# Fitting an antibody to a HicB family protein

A glutamate sits in a loop just past the end of a helix, offering a negative charge to an approaching antibody. Around it lie an acidic helix face, a few hydrophobic side chains and a second loop. This is the site on our target, a HicB family protein from Mycobacteriaceae.

Target sequence: MSADYRYEAQWSDEDGEFVGLTTEFPSLSFLAPTPDEALAGTKSLVADVLRDMARTGEAPPVPTAGG

Starting antibody Fv: VH: QVQLVQSGAEVKKPGSSVKVSCKASGYTFIAYDISWVRQAPGQGLEWIGGIFPLKDTTNYNAKFQGRVTITVDKSTTTAYMELSSLRSEDTAVYFCAREALGPYPGLLFVWGQGTTVTVSS VL: DIQMTQSPSSLSASVGDRVTITCKASQSISSELAWYQQKPGKAPKFLIYAASILKSGVPDRFSGSGSGTDFTLTISSLQPEDFATYFCQQYDSLPLTFGQGTKLEIK

This is the structural model for those sequences.
């Protein structure tokens, strides 16, 4: 499920760090000094949220692009 | 289990302020908006505003803009709502609620037990 | 602001009756509508989202329908525990807004 989501890392001039983003959870982000850390942090946050959703029965978003 | 536990009832005089707390547990606190909603005696529900803890961003109902401040303490997973310049018509039960995440932002999925605030002279 | 108007504001019915509550939005909210049940002295309990999708654990006698501006909540066979006030809520845009409520009393 989380492996099918789209993740990106982009430089943020405002924050002075890389921001990890995911298309399927537009409100979630993770700031880190390197792109690899930003991606890893974003994936970890999504995994935590998916675990929350599984526990509560909330439906996760459908991946927007095949993988 | 997801829980929102609110602070106890308050009796306040007009012109004062009240600050209600909402202790959240059982989920990834920073990832979900928390909204505040009130219900005056025998009345319907009224959205006050909300906060997204990850970005510390707030949205307020224009009706309360200027009198309300919503904050979070990430270290204690607690949200706060402070309403100032209290009037008798602010007498209500105040609820916090965690929003759903994903395709249904704004859906109030889990509610706190409510905090009764009574404003009287 | 999107105004939500419920009708009726109250109604009395007997156990086993079919009950319908309506909710009208002042502008289209597509299907961004939830229904809540509230018992006296308690917080609202969410029942239905996306106009028609039941929360896990909500009895099958509850159903929702509609899109755009006109929505209904139906209880197909009223039970004693269904005595409560019901609210609709739009979550299409801020501010979040609720219907004024429908008080359901069991005769």
């Amino acid at each position: 499920m989380s492996a099918d989501y789209r993740y990106e890392a982009q430089w943020s001039d405002e924050d002075g760090e890389f921001v990890g983003l995911t298309t399927e959870f537009p409100s979630l982000s993770f700031l880190a000094p390197t792109p690899d850390e930003a991606l890893a942090g974003t994936k970890s946050l999504v995994a935590d949220v998916l675990r929350d959703m599984a526990r509560t029965g909330e439906a996760p978003p459908v991946p927007t692009a095949g993988g | 289990q997801v829980q929102l536990v609110q602070s106890g009832a308050e009796v306040k005089k007009p012109g004062s302020s009240v600050k209600v707390s909402c202790k959240a547990s059982g989920y990834t606190f920073i990832a979900y908006d928390i909204s505040w909603v009130r219900q005056a005696p025998g009345q319907g529900l009224e959205w006050i505003g909300g906060i997204f803890p990850l970005k510390d961003t707030t949205n307020y109902n224009a009706k309360f803009q200027g009198r309300v401040t919503i904050t979070v303490d990430k270290s204690t997973t607690t949200a706060y709502m402070e309403l100032s310049s209290l009037r008798s018509e602010d007498t209500a039960v105040y609820f916090c609620a965690r929003e759903a995440l994903g395709p249904y932002p704004g859906l109030l999925f889990v509610w706190g037990q409510g905090t009764t605030v009574t404003v009287s002279s | 602001d999107i105004q939500m108007t419920q009708s009726p504001s109250s109604l009395s019915a007997s156990v086993g009756d079919r009950v319908t509550i309506t909710c009208k939005a002042s502008q289209s909210i597509s299907s961004e509508l939830a229904w809540y049940q509230q018992k006296p002295g308690k917080a609202p309990k969410f029942l239905i989202y996306a106009a028609s999708i039941l929360k896990s654990g909500v009895p099958d006698r509850f159903s929702g329908s509609g899109s755009g501006t006109d929505f209904t909540l139906t209880i197909s066979s009223l039970q004693p525990e269904d005595f409560a006030t019901y609210f609709c809520q739009q979550y299409d845009s801020l501010p979040l807004t609720f219907g004024q409520g429908t008080k359901l009393e069991i005769k």

Numbering runs sequentially along each chain, and antibody residues are marked heavy or light. The glutamate, target E58, starts out paired with heavy R98. Every structure and every shift in binding here is computed, not measured. Each design is compared with the working design, the best one up to that point.

## Heavy A31→V + P103→I

With heavy A31→V + P103→I, predicted binding suffers badly. Heavy A31, in CDR-H1, only grazes target L28 and V49, and heavy P103, in CDR-H3, has no stable contact. The variant cannot be placed reliably on the target. Crowding or an altered loop shape could be responsible, and neither change is kept.

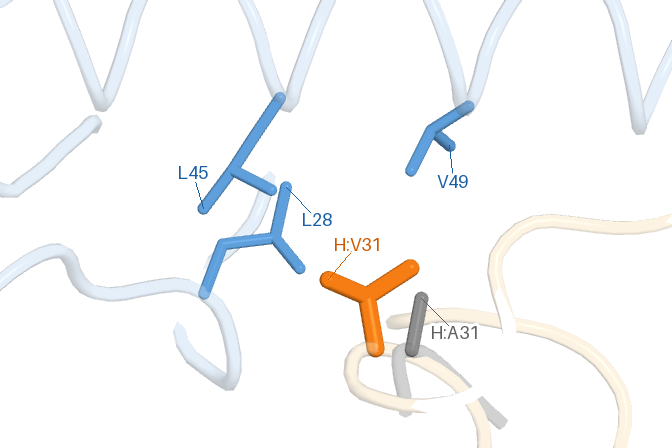
Heavy A31→V beside target L28, L45 and V49, with the old side chain gray, the new one orange and the target's residues blue. In every panel, a dashed line is a polar contact in that particular model; the text follows the consensus of the predictions, so the two can differ.

## Heavy L101→N + F109→V

Heavy L101→N + F109→V makes predicted binding stronger. Both sit in CDR-H3. The asparagine keeps leucine's contacts with target F25 and V49, gives up L28 and adds a backbone hydrogen bond to E58. The valine rests against target E58, as the phenylalanine did.

Nearby, heavy Y32 moves its hydrogen bond from target D52 to the V49 backbone, and heavy K55 bonds to the backbone of target S27. The benefit may come from this wider resettling. Both changes enter the working design.

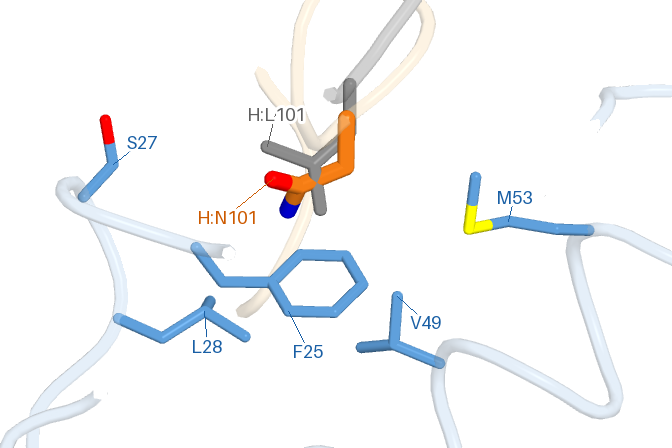
Heavy L101→N with target F25, S27, L28, V49 and M53.

## Heavy Y32→W

One change is made to CDR-H1: heavy Y32→W. The computed outcome is a steep decline. The tyrosine lies against target V49 and D52 and hydrogen-bonds to the V49 backbone. Tryptophan is larger and lacks the hydroxyl, so it may fit poorly in these surroundings, though there is no dependable structure to check. Tyrosine stays.

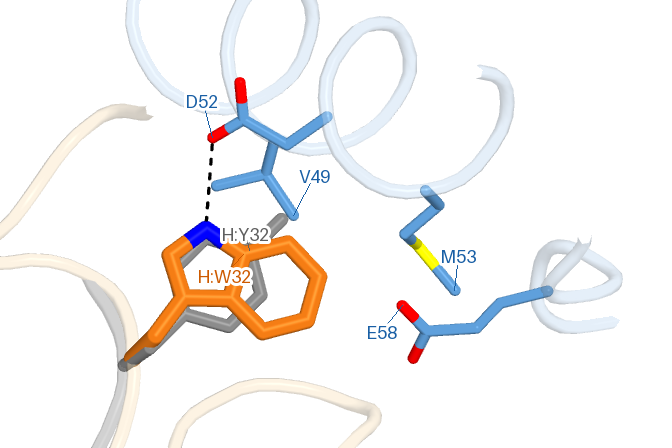
Heavy Y32→W with target V49, D52, M53 and E58.

## Heavy Y32→W + D33→T + G102→P + light K55→H

This design models heavy Y32→W + D33→T + G102→P + light K55→H, and it appears to enhance binding greatly. The tryptophan now spans target V49, D52, M53 and E58, and hydrogen-bonds to D52. Heavy P102 settles against target P26. In CDR-L2, light H55 replaces a glancing contact with a hydrogen bond to the backbone of target T56. Heavy position 33 has no lasting contact before or after.

Since tryptophan alone fares poorly, one or more of its companions presumably lets the larger ring fit. All four changes carry forward.

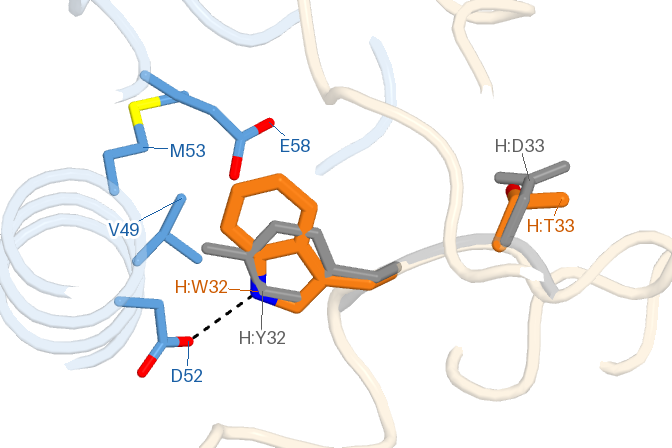
Heavy Y32→W + D33→T with target V49, D52, M53 and E58.

## Light H55→A

With light H55→A, predicted affinity falls. Alanine cannot make the histidine's hydrogen bond to the backbone of target T56. Light S56 also loses touch with target G57, and heavy N101 loses a hydrogen bond to target S27. The histidine seems to help seat the light chain, and it is retained.

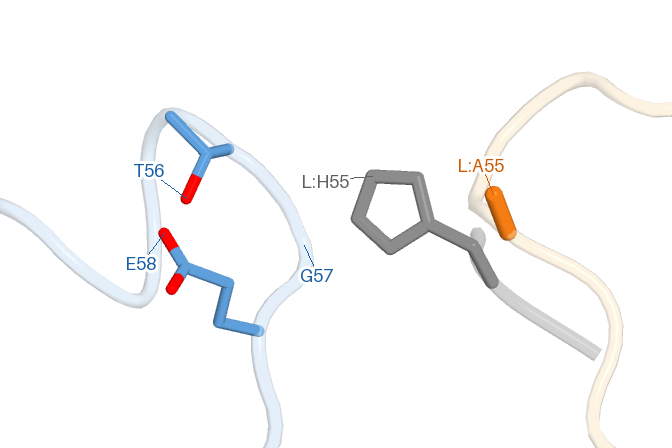
Light H55→A with target T56, G57 and E58.

## Heavy Y27→V + W32→F

As for heavy Y27→V + W32→F, modelled binding suffers severely. Both CDR-H1 side chains shrink. Valine hardly reaches target D52, where the tyrosine rested. Phenylalanine still covers target V49 and D52 but loses M53, E58 and the hydrogen bond to D52. Reduced coverage of the helix is a likely cause, though the cost cannot be divided between the changes. Both are dropped.

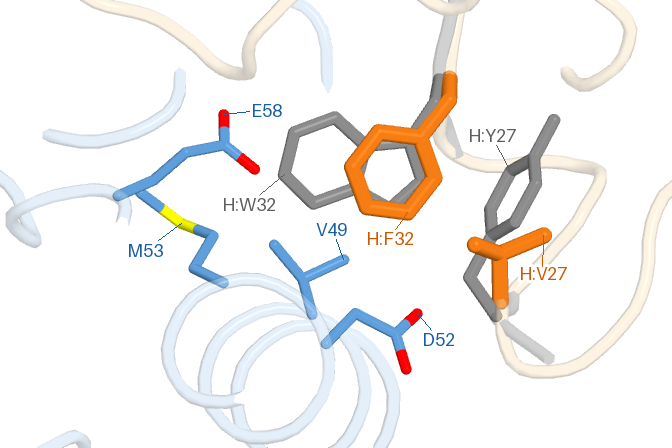
Heavy Y27→V + W32→F with target V49, D52, M53 and E58.

## Heavy T28→I + F52→L + V109→L + light S56→A

Heavy T28→I + F52→L + V109→L + light S56→A makes predicted binding much weaker. In the working design, heavy T28 touches target D48 and hydrogen-bonds to D52 through both backbone and side chain. Heavy F52, heavy V109 and light S56 meet target S27, E58 and G57, respectively. Losing the threonine hydroxyl is one plausible cost, but four changes and an uncertain pose leave the cause open. None is kept.

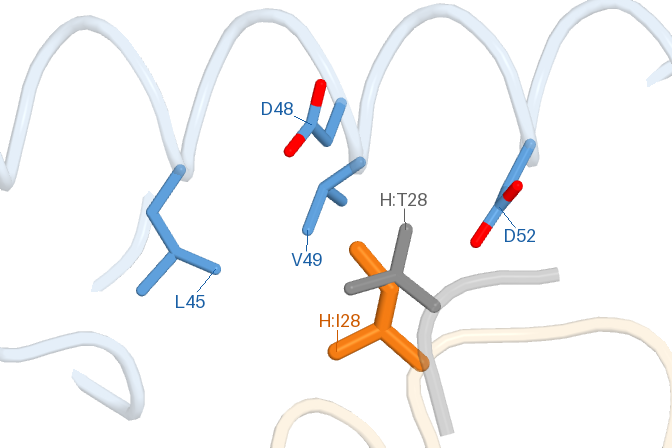
Heavy T28→I with target L45, D48, V49 and D52.

## Heavy R98→I

A change is made at the base of CDR-H3: heavy R98→I. The predicted result is a large decline. Arginine forms a salt bridge with target E58, which the short, uncharged isoleucine cannot replace, and no convincing bound arrangement emerges. This suggests that the charge pair is an anchor, and the arginine stays.

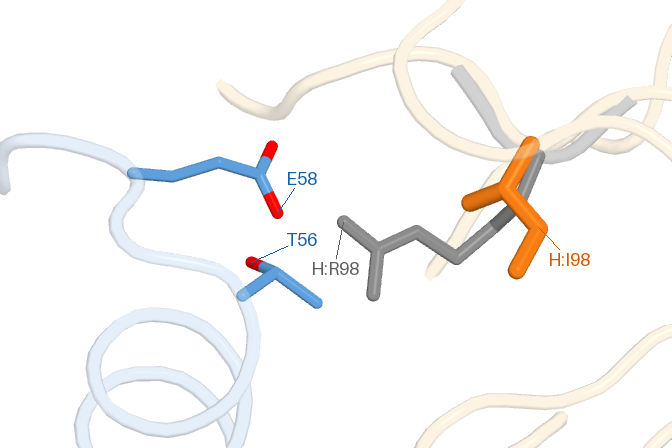
Heavy R98→I, laid onto the earlier design's pose, with target T56 and E58.

## Heavy P102→G

Modelled here is heavy P102→G, a return to glycine, and it appears to enhance binding. Proline's packing against target P26 gives way to faint contacts with E24, F25 and P26. Next door, heavy N101 regains target V49 and loses its hydrogen bond to S27. These contacts do not clearly explain the gain, although proline's rigid backbone may have strained the loop. Glycine joins the working design.

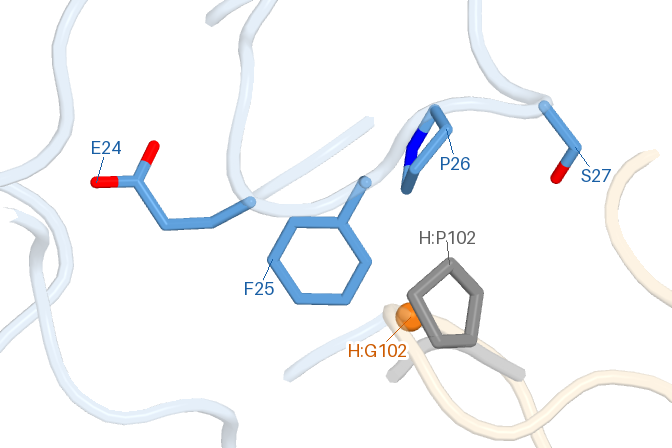
Heavy P102→G with target E24, F25, P26 and S27.

## Heavy Y27→H + R98→K

With heavy Y27→H + R98→K, computed affinity falls sharply. The histidine contacts target R51, D52 and R55, hydrogen-bonding to the last two, and the lysine preserves the salt bridge to target E58. However, heavy W32 loses its packing against target V49, D52 and M53. Local gains may be outweighed when a large neighbour is unseated. Neither change is adopted.

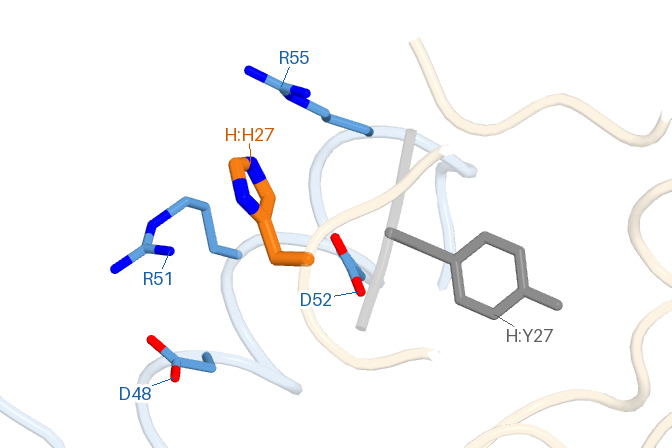
Heavy Y27→H with target D48, R51, D52 and R55.

## Light Y49→P + H55→L

In the case of light Y49→P + H55→L, predicted binding suffers greatly. Leucine only skims target G57, losing the histidine's hydrogen bond to the T56 backbone and its contact with E58. Light Y49 merely brushes target A59, but proline at this framework position could distort the adjoining CDR-L2. Light S56 also parts from target G57. The working design stands.

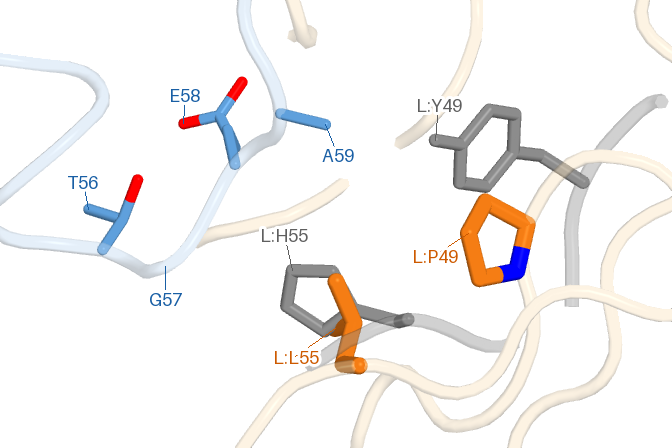
Light Y49→P + H55→L with target T56, G57, E58 and A59.

## Heavy G102→A + light S56→R

Heavy G102→A + light S56→R makes modelled binding stronger. Alanine's methyl group nestles against target F25. Where the serine touched only target G57, arginine lies along T56 and G57 and hydrogen-bonds to the backbone of A54 and R55. Carbonyls at a helix's C-terminal end lack their usual partners, so a positively charged donor should suit this spot. Either change may contribute, and both carry forward.

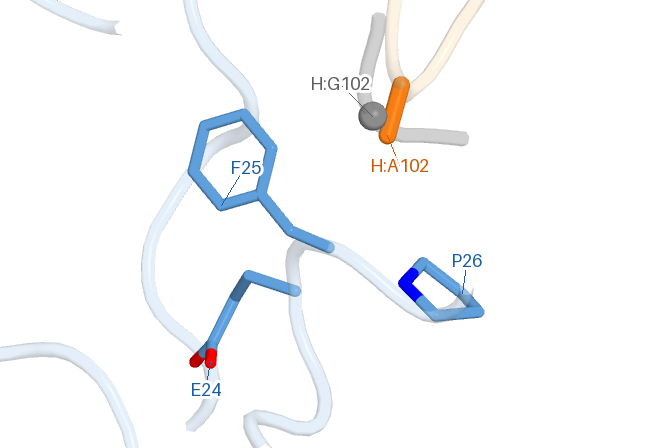
Heavy G102→A with target E24, F25 and P26.

## Heavy F52→L + N101→A + light H55→F + R56→S

Four changes are made: heavy F52→L + N101→A + light H55→F + R56→S. The expected outcome for binding is a decline. In CDR-H2, heavy L52 still meets target S27, but heavy positions 101 and 102 both lose target F25. Light F55 and S56 touch target E58 and G57, respectively, without the earlier hydrogen bonds to the helix end. Either set of losses could matter, and the design is set aside.

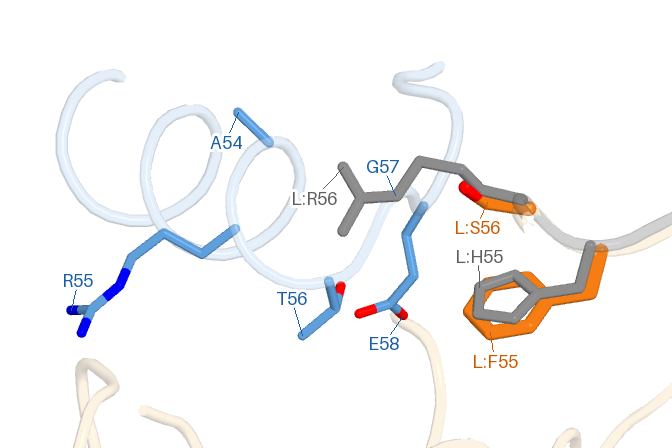
Light H55→F + R56→S with target A54, R55, T56, G57 and E58.

## Heavy R98→Y + A102→Y

The model here carries heavy R98→Y + A102→Y, which appears to impair binding severely. One tyrosine removes the charge paired with target E58, and the other puts a bulky ring where a methyl group met target F25. The resulting pose is unreliable. The lost salt bridge may be explanation enough, so the cost of the added bulk is unknown. Neither change is kept.

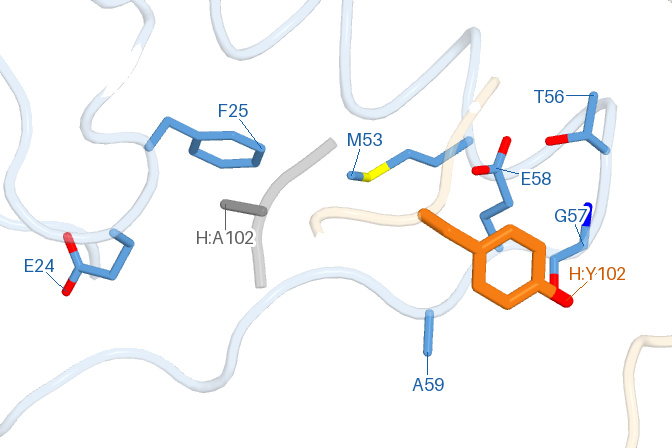
Heavy A102→Y, laid onto the earlier design's pose, with target residues including E24, F25, M53 and E58.

## Light R56→W

With light R56→W, predicted affinity stays about where it was. Tryptophan still lies along target T56 and G57 but makes neither of arginine's hydrogen bonds. Those bonds may be dispensable, or the broad ring may compensate for them. Arginine remains.

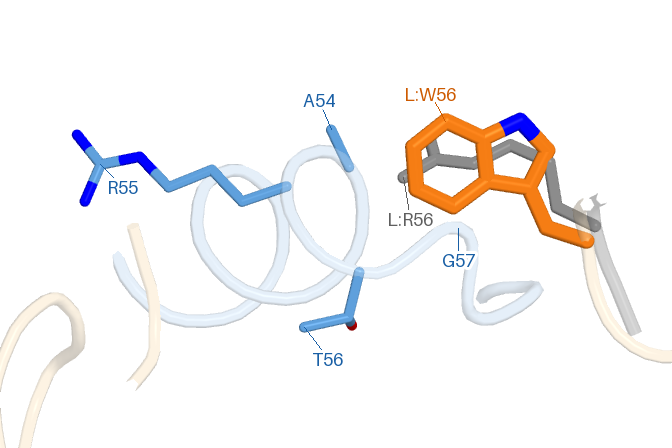
Light R56→W with target A54, R55, T56 and G57.

## What this target wants from a binder

The best design overall is the one completed by heavy G102→A + light S56→R. Relative to the start, it carries heavy Y32→W + D33→T + L101→N + G102→A + F109→V and light K55→H + S56→R. It is predicted to bind far better, with a confidently modelled interface.

Final sequence: VH: QVQLVQSGAEVKKPGSSVKVSCKASGYTFIAWTISWVRQAPGQGLEWIGGIFPLKDTTNYNAKFQGRVTITVDKSTTTAYMELSSLRSEDTAVYFCAREANAPYPGLLVVWGQGTTVTVSS VL: DIQMTQSPSSLSASVGDRVTITCKASQSISSELAWYQQKPGKAPKFLIYAASILHRGVPDRFSGSGSGTDFTLTISSLQPEDFATYFCQQYDSLPLTFGQGTKLEIK

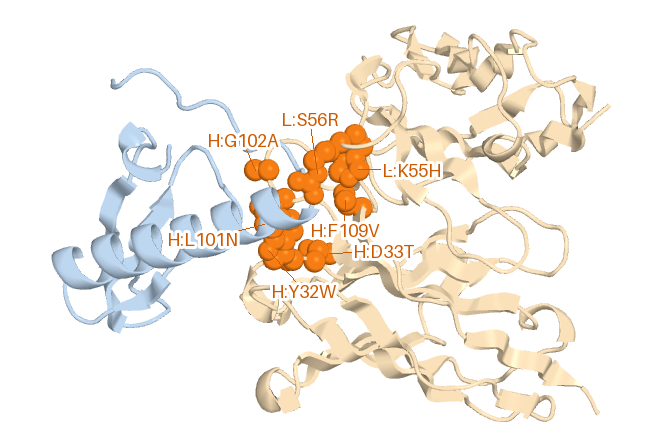
The whole final complex, with the target pale blue, the binder pale orange and the side chains that differ from the start as orange spheres.

The predictions favor arginine at heavy 98, paired with target E58, and broad coverage of the helix around target D52. That coverage comes from an aromatic ring at heavy 27, a small hydrogen-bonding side chain at heavy 28 and tryptophan at heavy 32. The tryptophan depends on its context and fares poorly when introduced alone.

At the helix end, they favor histidine at light 55, bonded to the backbone of target T56, while arginine and tryptophan serve about equally at light 56. Against target F25, the preferred design uses asparagine at heavy 101 and a small alanine at heavy 102.

The predictions argue against removing the charge at heavy 98, shrinking the CDR-H1 aromatics together, trimming light H55 to alanine or stiffening heavy 102 with proline. They also caution against new contacts that come at the price of pulling heavy W32 off the helix.